# Designing a minibinder for a Chitinophaga N-acetyltransferase

The target is an N-acetyltransferase from Chitinophaga, possibly a single domain of it.

Target sequence: METITVKFVVAADSVIADIARLGRAIVLEKYAGLAQAAVLEHYITTHFNEKTLTDSINNFSNQWLVAYAGEEAVGFARLSAKGKRPPVLHDKRSMGITAFFMLRAYADQVALLEKCIGLGNQYDAIWLAEHAESPAIGLLERYGFKKAEVAEQRADDLPLPFVYLVKA

Starting binder sequence: VEDARRRRASREDAEDQIRSVLGNPSFSREEIIEFFGSLLRRARDDEDLRRFIEGEQADFLARFA

Predicted starting complex, target first:
């Protein structure tokens, strides 16, 4: 069993290619059968292209992490203390895990989640949005996250029910 | 005017990220070194920000001299 290593991202071509590959693979793993293929393809090409990823990594409001099994990238996360957040947290300093993607084969590997939680420890709360029927919710609850309000749908979001989870 | 506003926002974000990483005992010395490297790369075209990050990095490394 290979140890999962978590690294802070630099904007190198190979790292961006890995995140794009993972974003496509994981969206399809999680949401095939729950949304139409054309909707998933549009979502993938909108969010996981080289320009969008490069701009996001270079944006200092974001912190990116990549998880590796040996030399293979198997997951990634993006965190931000700015932008849209759950209404219940509007008056609090909070850290959002604004993307959390792990390949299904590695979904039980907690190293990336634990690093994300650690990055948020100095804030009043940590939050993320997750598909309401995701099997990941049980793991998140074991780490102290609790379900909060339903996340609002946006034009660039998947047309699926998402809920906020908050760890205070 | 827009560049100055962007640079102030980036400085605030970097300060927050540094506090977040340095204040968490679960990060190893090697992980923190990698963190500072990633910050400096991301700040490559903002000399004032790079200087600030380099100062924070030097303070961190001095703790282990």
């Amino acid at each position: 069993m290979e140890t999962i290593t978590v690294k802070f991202v630099v904007a190198a071509d190979s790292v961006i290619a890995d995140i794009a590959r993972l974003g496509r693979a994981i969206v399809l793993e999680k949401y095939a059968g729950l949304a139409q293929a054309a909707v998933l393809e549009h979502y993938i090409t909108t969010h996981f292209n080289e320009k969008t990823l490069t701009d996001s990594i270079n944006n200092f409001s974001n912190q990116w992490l990549v998880a590796y099994a040996g030399e293979e990238a198997v997951g990634f996360a993006r965190l931000s203390a700015k932008g849209k957040r759950p209404p219940v947290l509007h008056d609090k300093r909070s850290m959002g895990i604004t993307a959390f993607f792990m390949l299904r084969a590695y979904a039980d590997q907690v190293a990336l989640l634990e690093k994300c939680i650690g990055l948020g420890n100095q804030y009043d709360a940590i939050w993320l949005a997750e598909h309401a029927e995701s099997p990941a919710i049980g793991l998140l609850e074991r780490y102290g996250f609790k379900k909060a309000e339903v996340a609002e749908q946006r034009a660039d979001d998947l047309p699926l029910p998402f809920v906020y989870l908050v760890k205070a | 005017v827009e560049d100055a506003r962007r640079r102030r926002a980036s400085r605030e974000d970097a300060e927050d990220q540094i506090r977040s990483v340095l204040g968490n005992p679960s990060f190893s010395r090697e992980e923190i070194i990698e963190f500072f490297g990633s910050l400096l790369r991301r700040a490559r075209d903002d000399e004032d920000l790079r200087r600030f990050i380099e100062g924070e990095q030097a303070d961190f490394l001095a703790r282990f001299a």

All structures and binding changes described here are computational predictions, not experimental observations.

## Around the target's Phe8 and Phe60

The first variant carries E34W, in the binder's second helix, where Glu34 only grazes the target's Lys7. It ranks level with the starting design, which remains the current lead. Trp34 lies against the target's Lys7 and Phe8 and hydrogen bonds to the Phe8 backbone, but the binder's Ala43 loses touch with the target's Phe60. Added contacts need not yield a net gain.

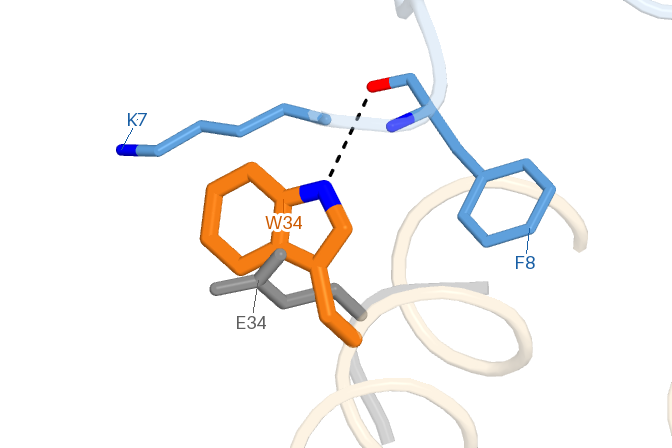
E34W beside the target's Lys7 and Phe8, with the old side chain gray, the new one orange and target residues blue. Here and below, any dashes link polar atoms that lie close in one sampled model; the text counts only contacts that most of the models share.

F27Y alters a binder loop residue that nestles against the target's Phe8, Lys115 and Leu119. Predicted binding is essentially unchanged, and Phe27 stays. Tyrosine keeps the same partners, suggesting that the ring does the work and the hydroxyl adds little.

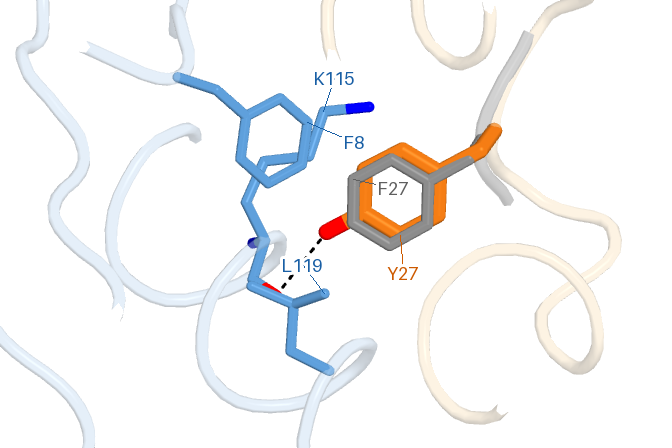
F27Y with the target's Phe8, Lys115 and Leu119.

In the binder's second helix, A43L enlarges a side chain that touches the target's Phe60. The variant ranks alongside the current lead and is set aside. Leu43 also meets Phe60, but the binder's Ser10 and Leu49 lose contact with that ring, so one contact may simply displace others.

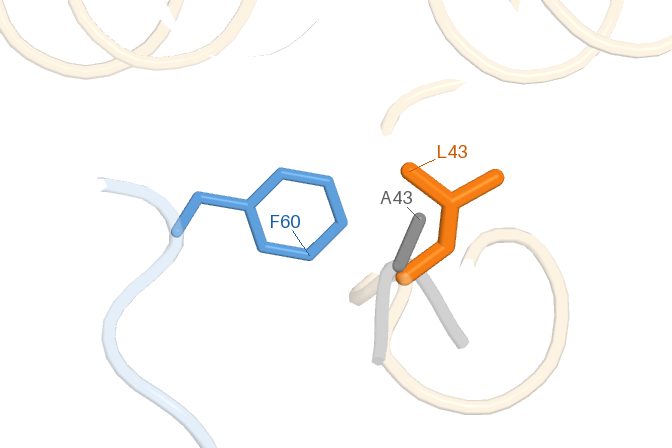
A43L next to the target's Phe60.

R42W replaces a binder arginine that rests against the target's Phe60 and hydrogen bonds to the backbone of its Ile57, Asn59 and Asn62. This variant is a poorer predicted binder. Tryptophan retains the Phe60 contact but none of those hydrogen bonds. Arginine can donate to several carbonyl oxygens at once, which probably suits this target loop better than a bulky ring does.

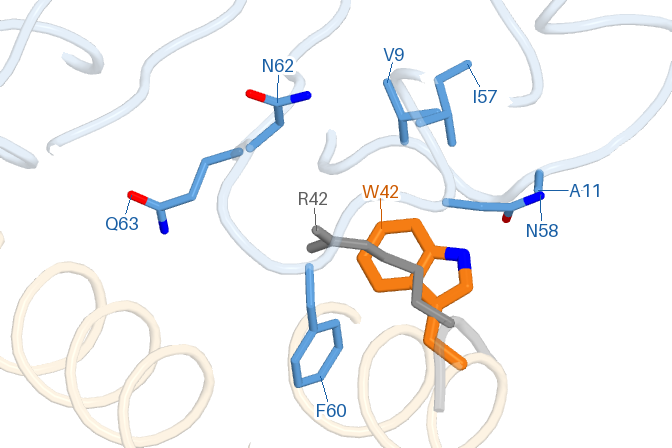
R42W among target residues including Ile57, Phe60 and Asn62.

F27N puts a small polar side chain where the binder's Phe27 meets the target's Phe8, Lys115 and Leu119. It is predicted to destabilize the complex. Asn27 hydrogen bonds to Lys115, but the nonpolar packing disappears, as does the backbone hydrogen bond from the binder's Ser26 to Lys115. New polar contacts at the binder's Asp16 apparently cannot make up for the missing ring.

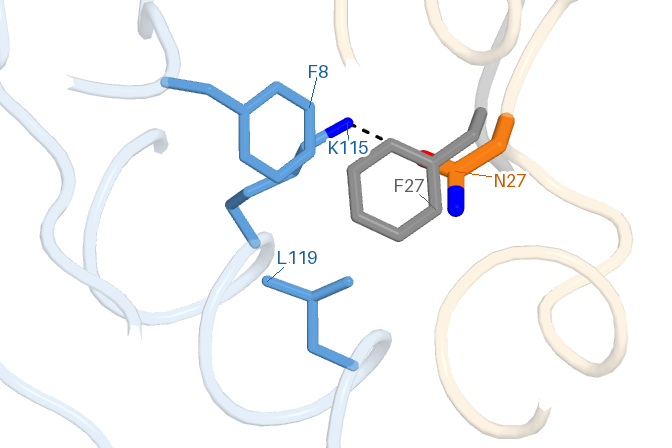
F27N with the target's Phe8, Lys115 and Leu119.

## The interface rim and the Phe60 cluster

Gly23, in the binder's loop, only brushes the target's Gln122. The mutation G23Y leaves the ranking much as it was and is not kept. The tyrosine finds no lasting partner on the target, which likely explains why its bulk brings nothing.

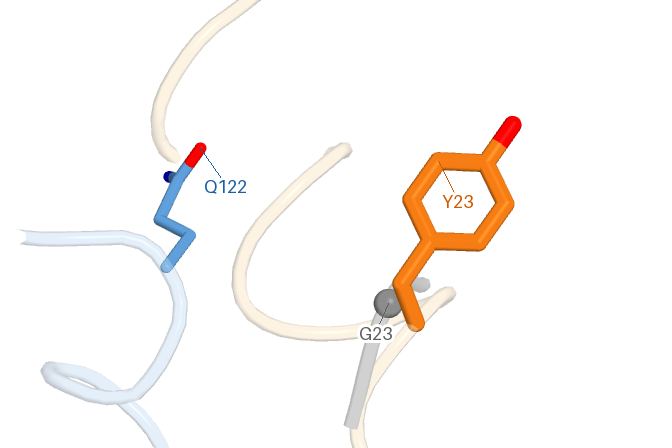
G23Y near the target's Gln122.

L39I changes the branching of a side chain in the binder's second helix that contacts the target's Phe60. The variant is neither a better nor a poorer predicted binder, so Leu39 stays. Isoleucine also reaches the ring, and the two equally sized nonpolar residues seem interchangeable here.

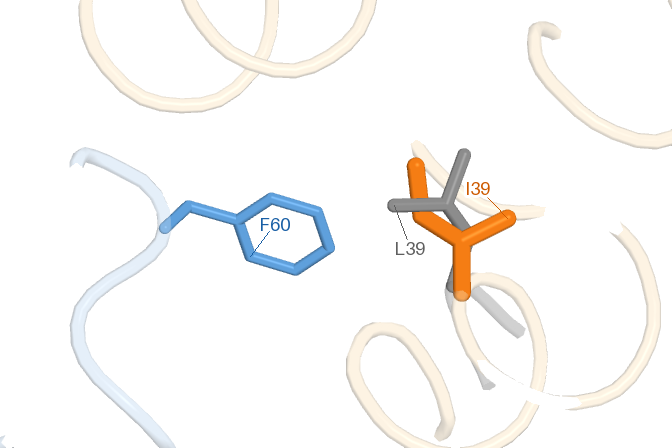
L39I beside the target's Phe60.

E12K reverses a charge in the binder's first helix, where Glu12 has only marginal contact with the target's Lys82. Predicted binding holds steady, and the current lead stands. Lys12 makes no persistent target contact, so this position is probably too peripheral for its charge to matter.

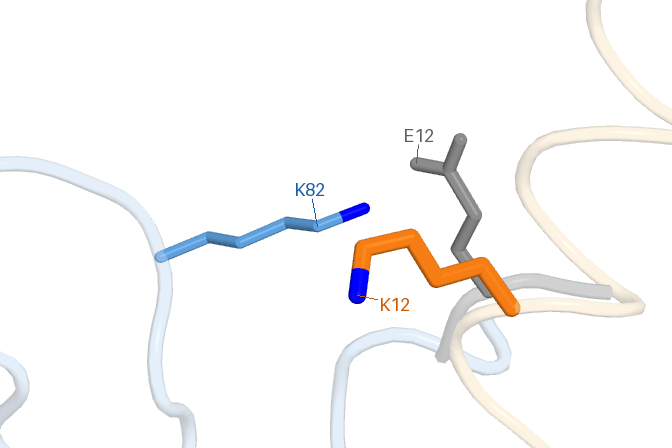
E12K near the target's Lys82.

The binder's third helix reaches the target's Phe60 through Leu49. With L49W, the design ranks worse. Trp49 still touches the ring, but the binder's Ser10 no longer does, and its Asp13 trades a hydrogen bond to the backbone of the target's Ser61 for one to the side chain. The large indole may crowd the first helix out of position.

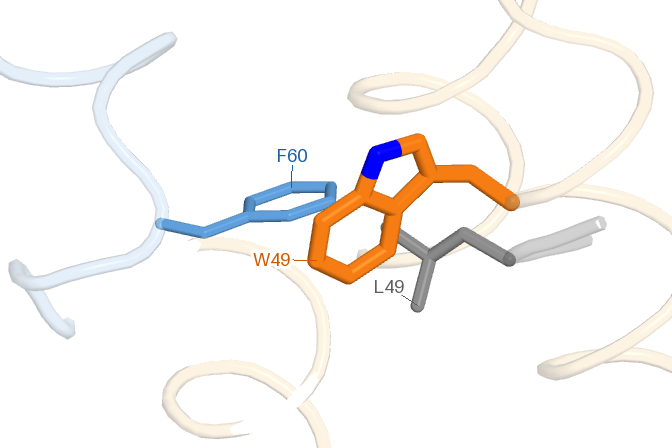
L49W against the target's Phe60.

## The target's Tyr123 and the strand around Phe8

In the binder's first helix, Ser20 touches the target's Leu119 and hydrogen bonds to its backbone. The S20D variant is predicted to bind more tightly and becomes the current lead. Asp20 switches partners, lying against the target's Tyr123 and hydrogen bonding to it. A carboxylate is a strong acceptor for a tyrosine hydroxyl, which plausibly accounts for the gain.

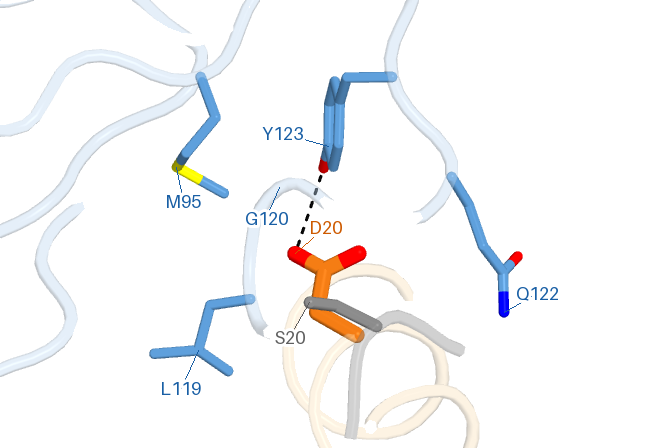
S20D with target residues including Met95, Leu119, Gln122 and Tyr123.

S38V concerns the binder's second helix, where Ser38 skims the target's Phe8, Val9 and Val10. The result is a better predicted binder, and the current lead now carries both S20D and S38V. Valine settles against Phe8 and Val9. Its methyl groups likely cover nonpolar surface that the small, polar serine left poorly filled.

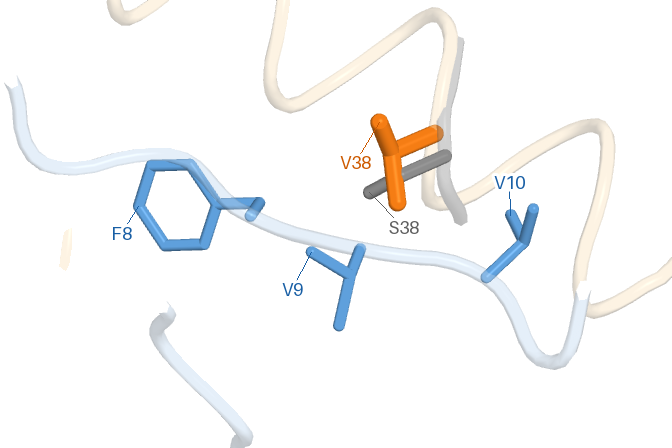
S38V facing the target's Phe8, Val9 and Val10.

## The binder's second helix along Val10 and Phe60

A43L now appears on the updated background, in which the binder's Ala43 has only a glancing contact with the target's Phe60. Again the ranking hardly moves, and alanine is retained. Leucine makes fuller contact with the ring, while the binder's Arg19 and Asn24 gain hydrogen bonds around the target's Gly118, Asn121 and Gln122. Other contacts lapse, including that of the binder's Val21 with the target's Phe8, so gains and losses may cancel.

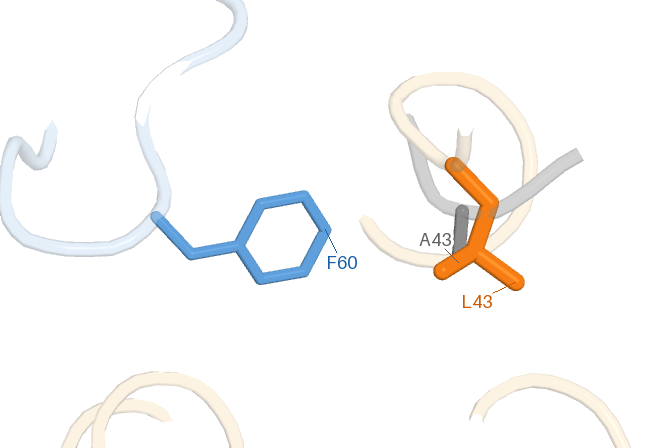
A43L beside the target's Phe60 on the updated background.

The binder's Arg41 leans on the target's Val10. R41M has no appreciable effect on predicted binding and is not adopted. Methionine preserves the contact, which suggests that arginine contributes through its long aliphatic stem rather than its charge.

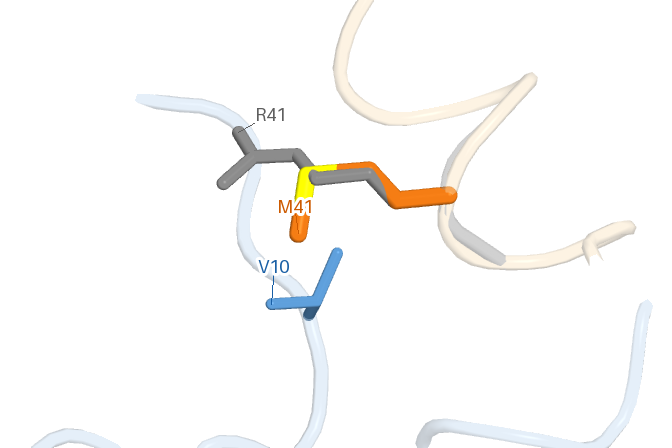
R41M next to the target's Val10.

L39M places an unbranched side chain where the binder's Leu39 meets the target's Phe60. It is predicted to stabilize the complex and joins the current lead. Met39 keeps the same partner, and its flexibility and polarizable sulfur may fit the ring better than leucine or isoleucine can. The contacts alone do not explain the gain: the accompanying shifts at the binder's Arg19, Val21, Gly23 and Asn24 also occur with the preceding A43L, to no benefit.

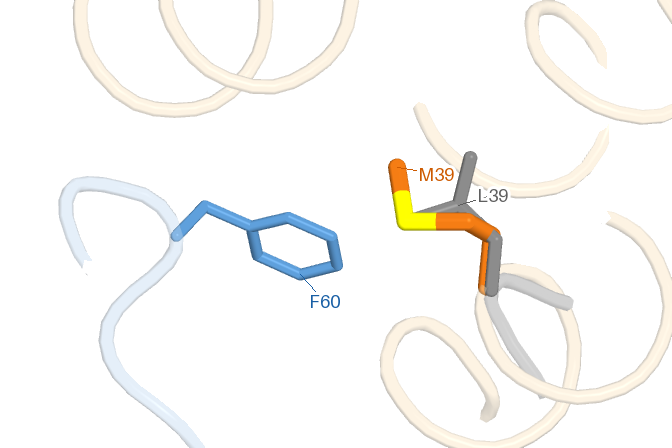
L39M against the target's Phe60.

R41H swaps the binder arginine lying on the target's Val10 for a compact ring. The variant is predicted to bind more weakly. Histidine still touches Val10, but the binder's Arg42 loses a hydrogen bond to the target's Gln63, and its Ser26 disengages from the target's Gly118 and Asn121. Since methionine is tolerated, the problem is probably shape or flexibility rather than the lost charge.

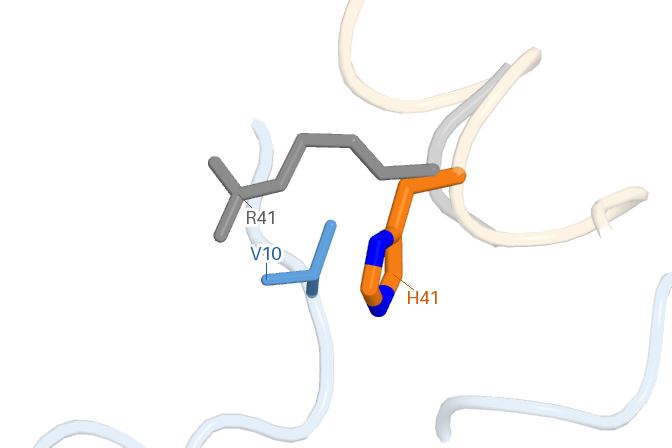
R41H next to the target's Val10.

## Facing the target's Lys115, Phe60 and Tyr123

F27I keeps the binder's position 27 hydrophobic but removes the ring that spans the target's Phe8, Lys115 and Leu119. The design ranks worse than the current lead. Of these partners, isoleucine reaches only Leu119, and new salt bridges from the binder's first helix do not rescue it. Taken with the tyrosine and asparagine variants, this points to a need for a broad aromatic side chain.

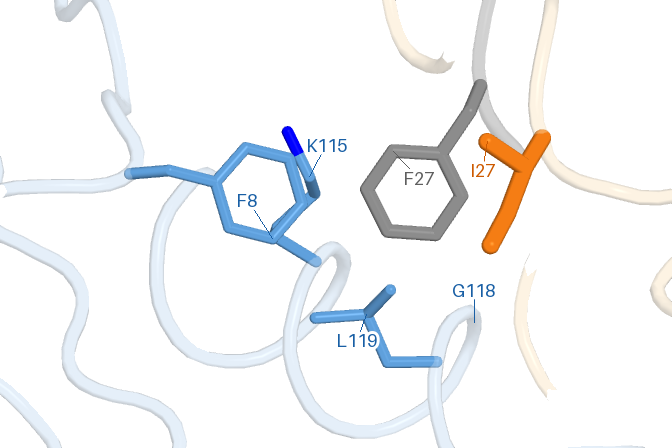
F27I with the target's Phe8, Lys115, Gly118 and Leu119.

A14M lengthens a small residue in the binder's first helix that sits against the target's Phe60. This makes a poorer predicted binder. Met14 touches the ring, but the binder's Met39 loses its contact there. The two methionines probably compete for limited space.

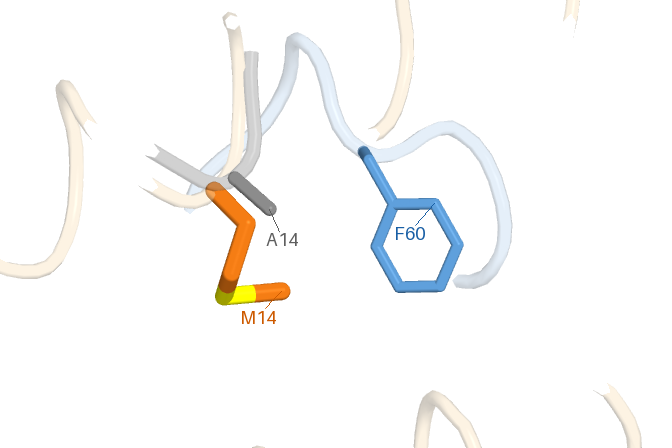
A14M beside the target's Phe60.

The binder's Glu31, in the second helix, forms a salt bridge with the target's Lys115. The charge reversal E31K ranks far worse. No reliable bound arrangement emerges, so the new contacts cannot be described. A likely cause is that repulsion between lysines replaces the attraction, in contrast to the harmless reversal at the peripheral Glu12.

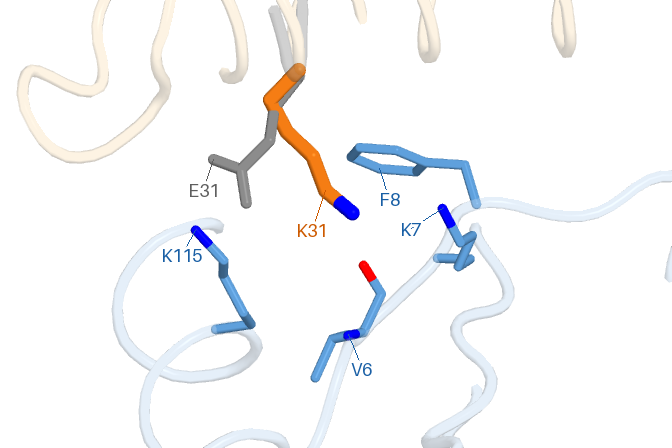
E31K, laid onto the earlier design's pose, near the target's Lys7, Phe8 and Lys115.

D16Q removes a charge from the binder's first helix, where Asp16 has no consistent target partner in the current lead. Predicted binding stays about the same, and the mutation is not carried forward. Gln16 hydrogen bonds to the target's Tyr123, but the binder's Asp13, Arg19 and Ser26 give up hydrogen bonds, perhaps offsetting it.

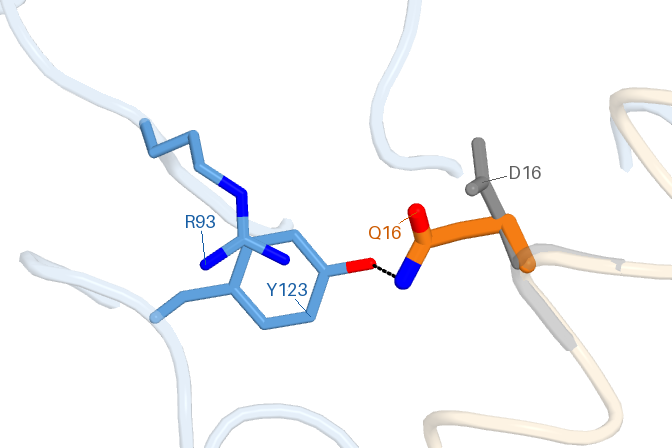
D16Q near the target's Arg93 and Tyr123.

## The interface as a whole

The best design combines S20D, S38V and L39M. It ranks far better than the starting design, and its interface is predicted with confidence.

Final binder sequence: VEDARRRRASREDAEDQIRDVLGNPSFSREEIIEFFGVMLRRARDDEDLRRFIEGEQADFLARFA

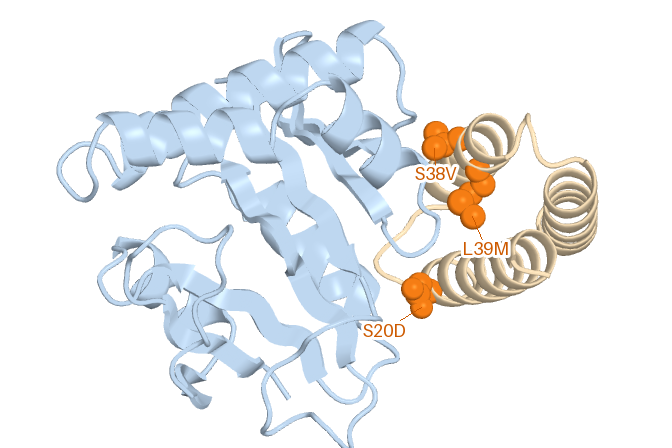
The whole final complex, with the target pale blue, the binder pale orange and the side chains that differ from the start as orange spheres.

The predictions favor a binder that covers two nonpolar patches. The target's Phe60 is surrounded by binder residues including Ala14, Met39, Arg42, Ala43 and Leu49. Methionine is the best of the residues tried at 39, while alanine at 14 and leucine at 49 fare better than their larger replacements. Around the target's Phe8, Val9 and Val10, the binder does best with an aromatic ring at 27, valine at 38 and a long, flexible side chain at 41. The binder's Phe35 also contacts Phe8, though it is never varied.

Among polar contacts, the predictions favor the binder's Glu31 opposite the target's Lys115, its Asp20 at the target's Tyr123, and its Arg42 bonded to the backbone of the loop around the target's Phe60. They argue against crowding Phe60, removing the ring at 27, placing histidine at 41 or tryptophan at 42 and, above all, setting a positive charge at 31.